The binder covers a mostly helical surface of the co-chaperone protein HscB homolog from Bordetella parapertussis. This surface runs from a loop across a methionine-rich patch to a group of charged side chains, and the 68-residue minibinder lays its first two helices over it. All structures and binding effects here are model predictions, with no experimental measurement behind them.

Target sequence: MAADDHFSLFGLPARFALDPVQLEQAWRAVAARVHPDRYATASAAERRVAMQWAARANEAYRQLRDPMLRARYLCEQAGVDLQTESNTAMDPAFLMQQMEWREMLDDARRDPAAFAALRAELEQARLRMQQTLSELIDERGDYQQAGTKVREWMFVEKLAQELSAAQPMQ

Starting binder: DDDDDDDLDAMVQSLARLARENPGDPRFLELLRRAYRYFRRQGGGRRRRSNARDLQELRDEAEAAQAQ

In silico complex, binder last:
């Protein structure tokens, strides 16, 4: 069904790689179709349908504009349950990396140079995860491994959140 | 506070699973030692001290298994 998923709503292929400008333009085109000026003489039922479409488009845009949420959506559409299938086994190399980052986070609480270094490492991790997800999803169709990577990315985002909360005192 | 502890609990659960599935594997002994030092240094609430005790027990078991 063409309009049953977020990508088809915007006329985009169901891929991890997408052009953010194209996505925004597609979202704006939907918003223009449901603008109140186009429904000034419409029935109440027609206006309600237009508002439902607007809400659906806004939610789809929110999920597709964020690369981690987009990958999560693609995995879920492929039948991967991110809450049960990946929680039981993390890659040992990733666990080691997590411990290193947690140790750096302790230092970052008091040291602006350590803060900046950890922030840079987390940004590098985000870039590598995006490249890996593009390969897993768009080239290999390996949604099981993509789900594992999304869970790892969720840990990176939680650590980035803790880092932002730990900004050194002025 | 509680979100941070939920992440740390998930890490401890993953380490416990890997240690139970791979007794004596030196990769997981290294992870257990680092995790124990991290949680012991943190001090803090009941959950972090409980995690440190759990990791200490797992580390001790893994060291005994590796010695065989």
């Amino acid at each position: 069904m063409a309009a049953d998923d977020h990508f088809s709503l915007f006329g985009l292929p169901a891929r991890f790689a997408l052009d953010p400008v194209q996505l925004e333009q597609a979202w704006r085109a939907v918003a223009a179709r449901v603008h109140p000026d186009r429904y000034a003489t419409a029935s109440a039922a027609e206006r309600r349908v237009a508002m439902q479409w607007a809400a659906r488009a806004n939610e789809a845009y929110r999920q597709l504009r964020d690369p981690m949420l987009r990958a999560r959506y693609l995995c879920e559409q492929a039948g991967v349950d991110l809450q049960t299938e990946s929680n039981t086994a993390m890659d040992p190399a990733f666990l080691m990396q997590q411990m290193e980052w947690r140790e750096m986070l302790d230092d970052a609480r008091r040291d602006p140079a350590a803060f900046a270094a950890l922030r840079a490492e987390l940004e590098q991790a985000r870039l590598r995860m995006q490249q890996t997800l593009s390969e897993l999803i768009d080239e290999r169709g390996d949604y099981q491994q993509a789900g594992t990577k999304v869970r790892e990315w969720m840990f990176v985002e939680k650590l980035a959140q803790e880092l932002s909360a730990a900004q050194p005192m002025q | 506070d509680d979100d941070d502890d939920d992440d740390l609990d998930a890490m401890v659960q993953s380490l416990a699973r890997l240690a139970r599935e791979n007794p004596g594997d030196p990769r997981f002994l290294e992870l257990l030692r680092r995790a124990y030092r991290y949680f012991r240094r943190q001090g803090g609430g009941r959950r972090r001290r409980s995690n440190a005790r759990d990791l200490q027990e797992l580390r001790d078991e893994a060291e005994a298994a590796q010695a065989q």

## Step 1: Leu18His

Leu18His, in binder helix 1, ranks higher than the start and becomes the current lead. Leucine rests against target Pro92. Histidine keeps that contact, reaches target Ala89 and hydrogen bonds to the backbone of Met90. Its ring probably suits this loop because it can both pack and satisfy an exposed backbone group.

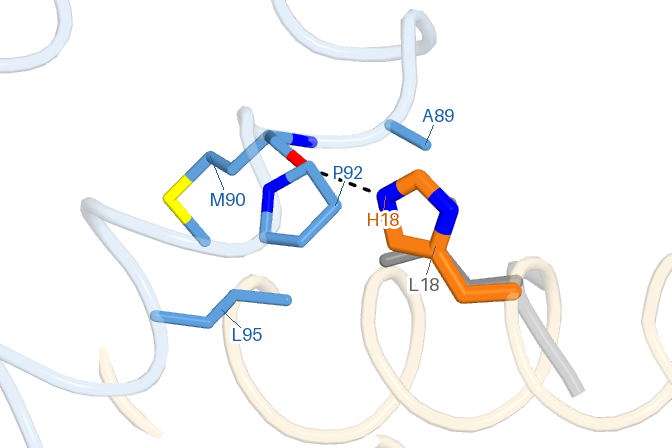
Leu18His beside target Ala89, Met90, Pro92 and Leu95, with the old side chain gray, the new one orange and target residues blue. Each close-up shows one of several predicted models, with close polar atoms joined by dashes; some don't hold up in repeat predictions, and the text doesn't count them.

## Step 2: Leu31Met and Arg41Tyr

Together, Leu31Met and Arg41Tyr in helix 2 are predicted to destabilize the complex, so neither is kept. Binder position 31 stays on target Met96 but trades Leu95 for Pro92. Tyrosine gives up the arginine's salt bridge to target Asp106 and finds no lasting partner. Either change could be responsible.

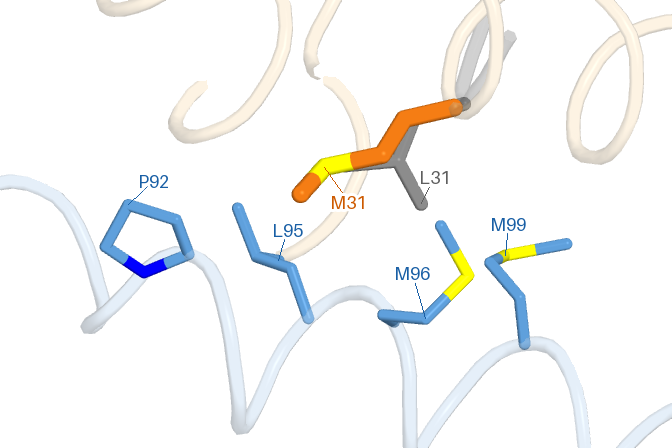
Leu31Met with target Pro92, Leu95, Met96 and Met99.

## Step 3: Ser14Glu

With Ser14Glu in helix 1, predicted affinity decreases, and serine stays. Serine sits against target Ala89, Met90 and Leu95 and hydrogen bonds to the Met90 backbone. Glutamate keeps all this, adding contact with target Thr88 and a bond to the Ala89 backbone. However, binder Arg17 loses its bond to the backbone of target Asn87, and binder Asp4 its salt bridge to target Lys158. Fitting a longer, charged group against the loop may cost more than the new contacts return.

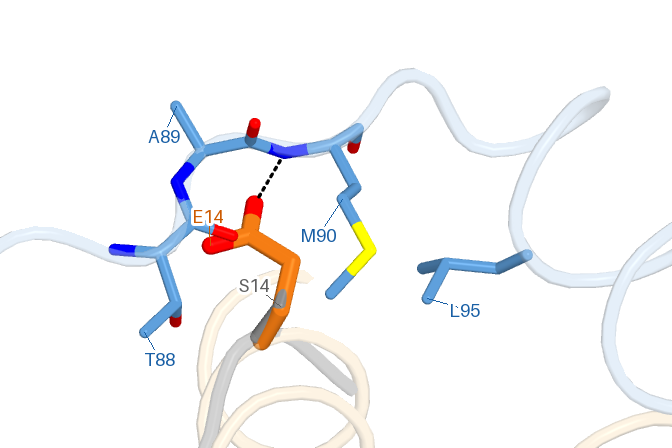
Ser14Glu with target Thr88, Ala89, Met90 and Leu95.

## Step 4: Met11Phe

Met11Phe in helix 1 ranks far lower and is dropped. The binder's methionine lies against target Met90 and Met99, in the hydrophobic middle of the site. The phenylalanine variant cannot be placed reliably on the target, so its contacts offer no explanation.

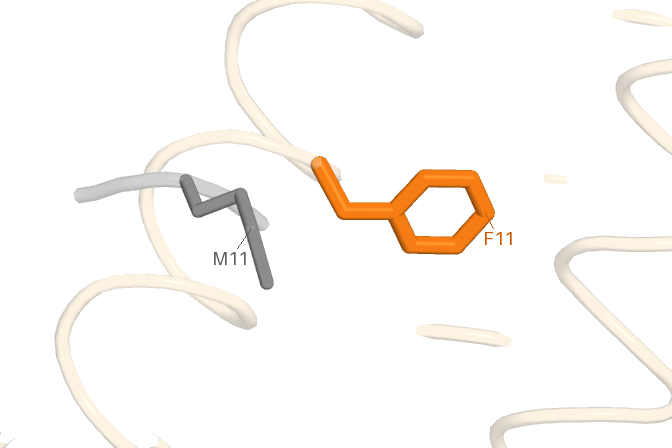
Met11Phe, with the old binder laid onto the new pose and no target residue near enough to draw.

## Step 5: Gln42Arg

Gln42Arg in helix 2 is predicted to be tolerated, without a gain, and the current lead stands. A hydrogen bond to target Asp106 becomes a salt bridge, but the new positive charge also sits near target Arg109. Attraction and repulsion may roughly cancel.

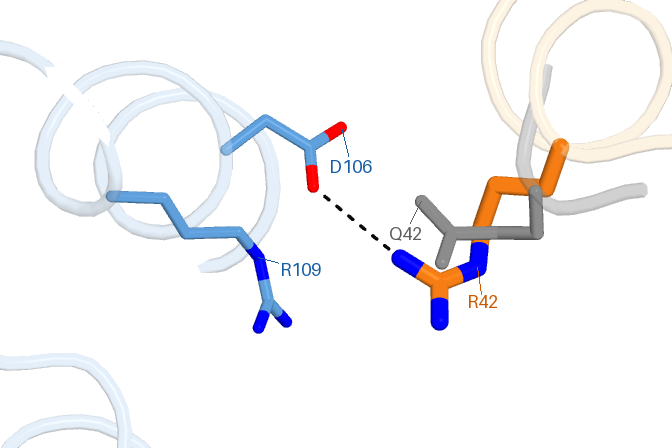
Gln42Arg with target Asp106 and Arg109.

## Step 6: Met11Val

The Met11Val variant is expected to be a weaker binder and is set aside. Valine still touches target Met90 and picks up Leu95 and Phe155, but loses Met99. Binder Ala35 also leaves target Met99, and binder Leu8 leaves target Arg102. A short, branched side chain seems to lack the reach this position needs.

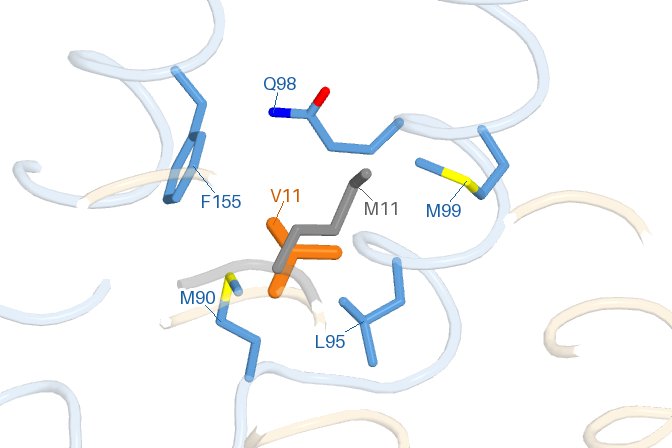
Met11Val with target Met90, Leu95, Gln98, Met99 and Phe155.

## Step 7: Ala52Ile

Ala52Ile leaves the ranking about where it was and is not adopted. The position is in binder helix 3, where neither side chain has a steady contact with the target, so the extra hydrophobic bulk presumably has little to offer the interface.

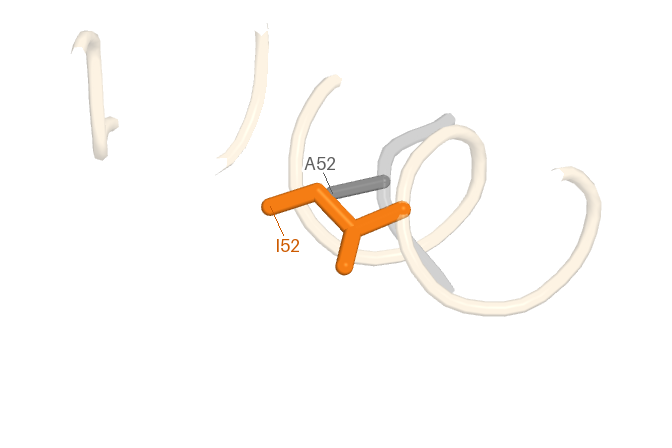
Ala52Ile, with no target residue close enough to show.

## Step 8: Ser14Asn

Ser14Asn is predicted to be severely damaging, and the current lead is retained. Serine tucks against the target loop and bonds to its backbone, whereas the asparagine variant has no trustworthy bound arrangement to inspect. Since glutamate also loses here, a reasonable inference is that the position favors a small side chain.

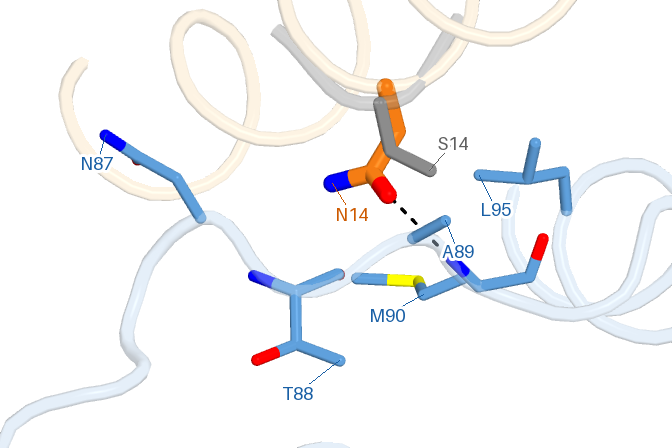
Ser14Asn with target Asn87, Thr88, Ala89, Met90 and Leu95.

## Step 9: Ala10Ile and His18Ile

The helix 1 pair Ala10Ile and His18Ile probably ranks lower and is not carried forward. Binder Ile10 packs against target Phe155, which alanine only grazes. Binder Ile18 keeps target Pro92 but loses Ala89 and the hydrogen bond to the Met90 backbone. Losing that bond is a plausible cost, consistent with step 1, although the two changes are not separated.

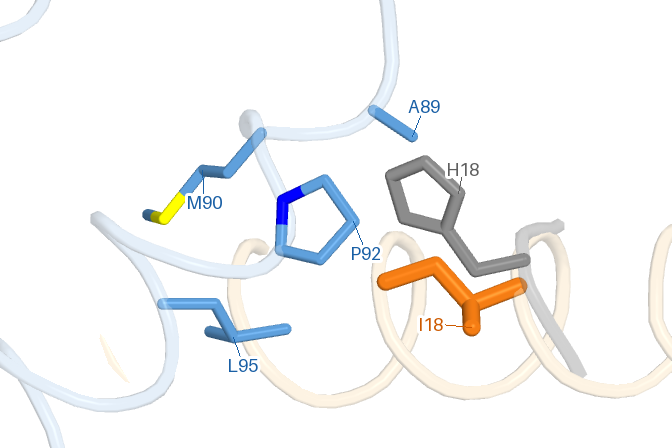
His18Ile with target Ala89, Met90, Pro92 and Leu95.

## Step 10: Asp25Glu

Predicted affinity probably decreases with Asp25Glu, so aspartate remains. Neither residue holds a target contact from this binder loop. Elsewhere, binder Arg17 loses its bond to target Asn87 and binder His18 slips off target Ala89. The effect may be indirect, but the contacts do not establish a cause.

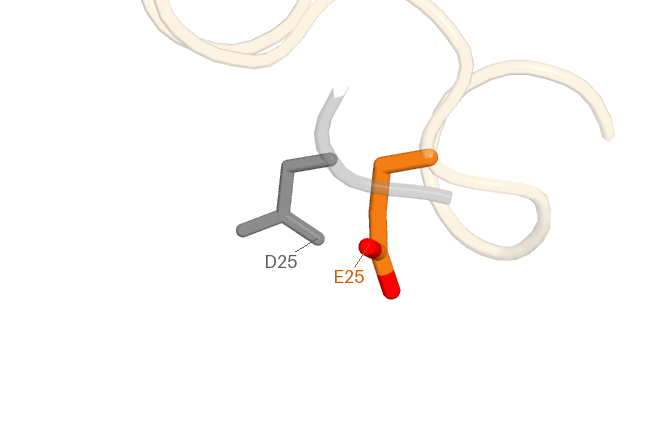
Asp25Glu, with no target residue within drawing range.

## Step 11: Tyr38Arg

Tyr38Arg in helix 2 ranks far below the current lead and is discarded. Tyrosine lies against target Met99 and Arg102, while the arginine variant yields no dependable pose. Removing the ring and bringing a positive charge toward target Arg102 could both contribute.

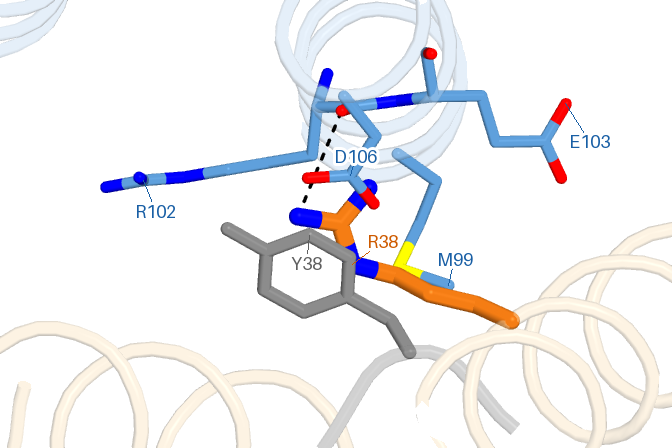
Tyr38Arg with target Met99, Arg102, Glu103 and Asp106.

## Step 12: Met11Tyr and Gln42His

Met11Tyr with Gln42His is predicted to stabilize the complex, and both enter the current lead. Binder Tyr11 keeps target Met90 and Met99, adds Leu95 and Gln98, and hydrogen bonds to the Leu95 backbone. Binder His42 preserves the hydrogen bond to target Asp106 and also packs against it.

Tyrosine differs from the poorly ranked phenylalanine only by a hydroxyl, which suggests that a ring fits at binder position 11 when it has a polar anchor. Still, neither change is tested alone, so the credit belongs to the pair.

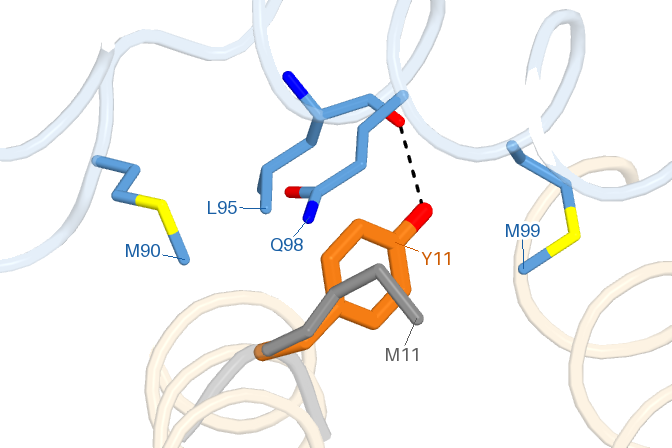
Met11Tyr with target Met90, Leu95, Gln98 and Met99.

## Step 13: Gln66Ala

Gln66Ala ranks about level with the current lead and is not kept. This position, near the end of binder helix 3, has no persistent target contact before or after, which fits the neutral result.

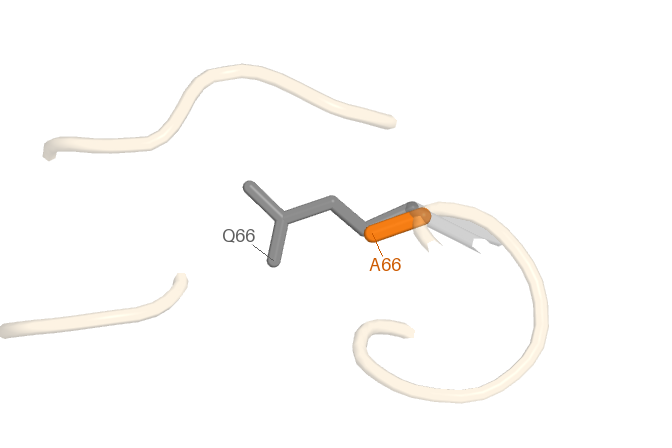
Gln66Ala, with no target residue near enough to appear.

## Step 14: Arg17Asn

Arg17Asn in helix 1 leaves predicted affinity essentially unchanged, and arginine stays. Its hydrogen bond to the target Asn87 backbone and its packing against Ala89 give way to a glancing contact with Thr88. Meanwhile, binder Gln13 gains a bond to the backbone of target Glu85, which may compensate.

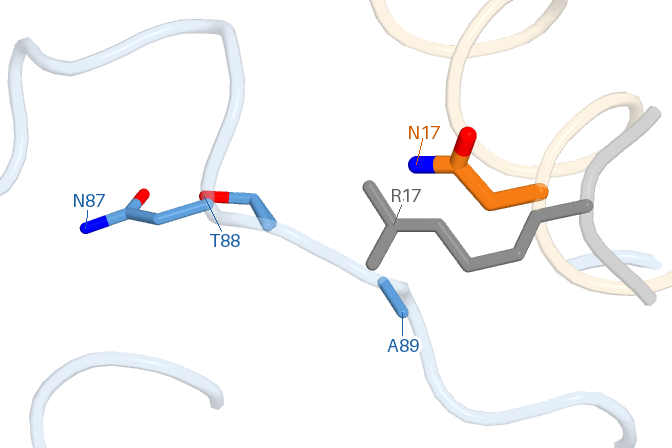
Arg17Asn with target Asn87, Thr88 and Ala89.

## Step 15: Asp4Glu

Asp4Glu, early in helix 1, is predicted to be tolerated but no better, so it is left out. Aspartate only brushes target Lys158. The longer glutamate forms a salt bridge with target Arg109 but lies near the like charge of Glu162, possibly offsetting the benefit.

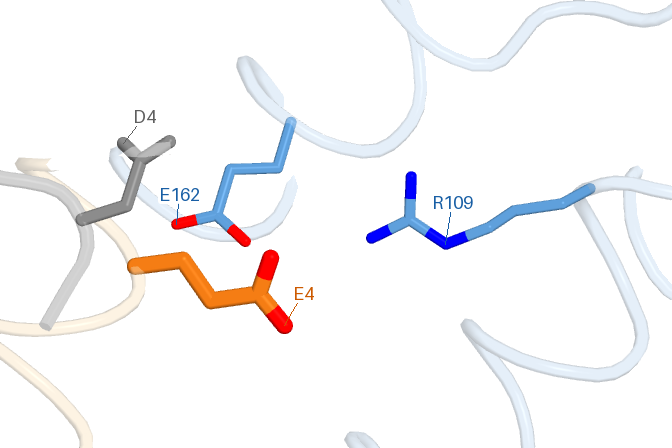
Asp4Glu with target Arg109 and Glu162, the old binder laid onto the new pose.

## Step 16: Leu31Ile and Arg41Met

Combining Leu31Ile and Arg41Met makes little difference to the ranking, and the current lead holds. Isoleucine retains target Leu95 and Met96 but loses Met99, while methionine gives up the salt bridge to target Asp106. New salt bridges from binder Asp3 and Asp7 to target Lys158 may help balance this. The bridge from binder Arg41 appears dispensable, at least in this background.

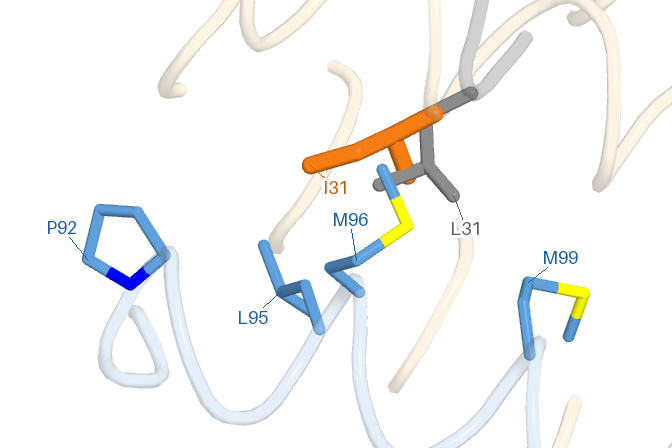
Leu31Ile with target Pro92, Leu95, Met96 and Met99.

## Step 17: Asp7Gln

Asp7Gln in helix 1 is predicted to be advantageous and joins the current lead. Aspartate forms a salt bridge with target Arg102 and touches Phe155. Glutamine packs against target Phe155 and Lys158 and hydrogen bonds to the Met154 backbone, while binder Asp4 takes over the bridge to target Arg102. An amide can donate a hydrogen bond where a carboxylate cannot, so the gain plausibly comes from adding a backbone anchor while a neighbor preserves the charge pairing.

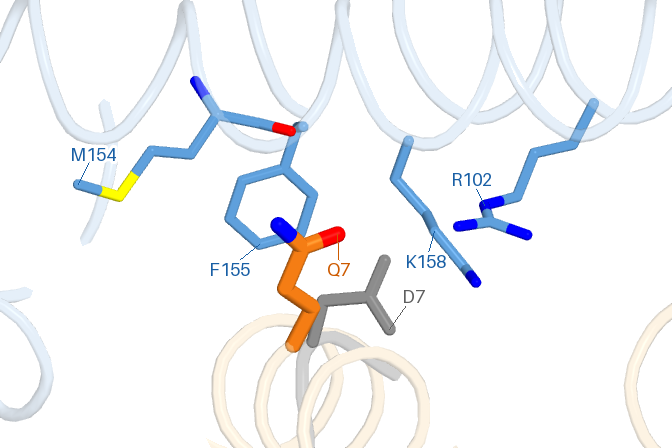
Asp7Gln with target Arg102, Met154, Phe155 and Lys158.

## The final design and what the target favors

The best design overall carries Asp7Gln, Met11Tyr, Leu18His and Gln42His. It ranks far higher than the start, and its interface is predicted with confidence.

Final binder: DDDDDDQLDAYVQSLARHARENPGDPRFLELLRRAYRYFRRHGGGRRRRSNARDLQELRDEAEAAQAQ

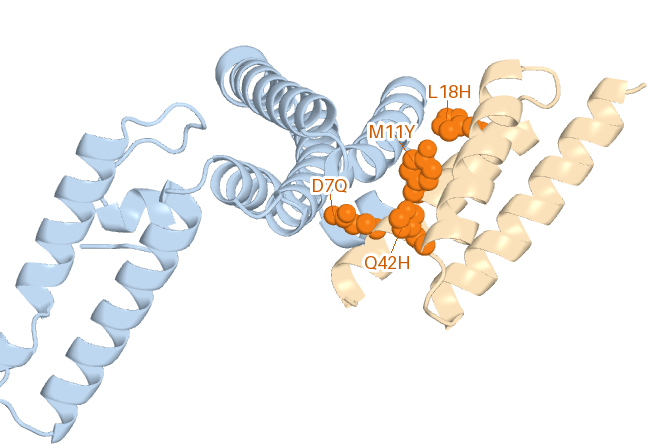
The whole final complex, with the target pale blue, the binder pale orange and side chains that differ from the start as orange spheres.

The predictions favor helix 1 side chains that both pack and hydrogen bond to the target's backbone. Binder Gln7 bonds to target Met154, binder Tyr11 to target Leu95, and binder Ser14 and His18 to target Met90. On helix 2, binder Phe28 and Leu31 cover the hydrophobic stretch from target Pro92 to Met99, and the ring of binder Tyr38 lies against target Met99 and Arg102. Polar partners complete the edge: binder Asp4 meets target Arg102, binder Arg34 meets target Glu103, and binder Arg41 and His42 meet target Asp106.

On the binder, the predictions argue against enlarging Ser14, putting valine or phenylalanine at position 11, or replacing Tyr38 with arginine. New salt bridges that also approach a like charge bring no predicted gain, and neither do the changes tried in helix 3.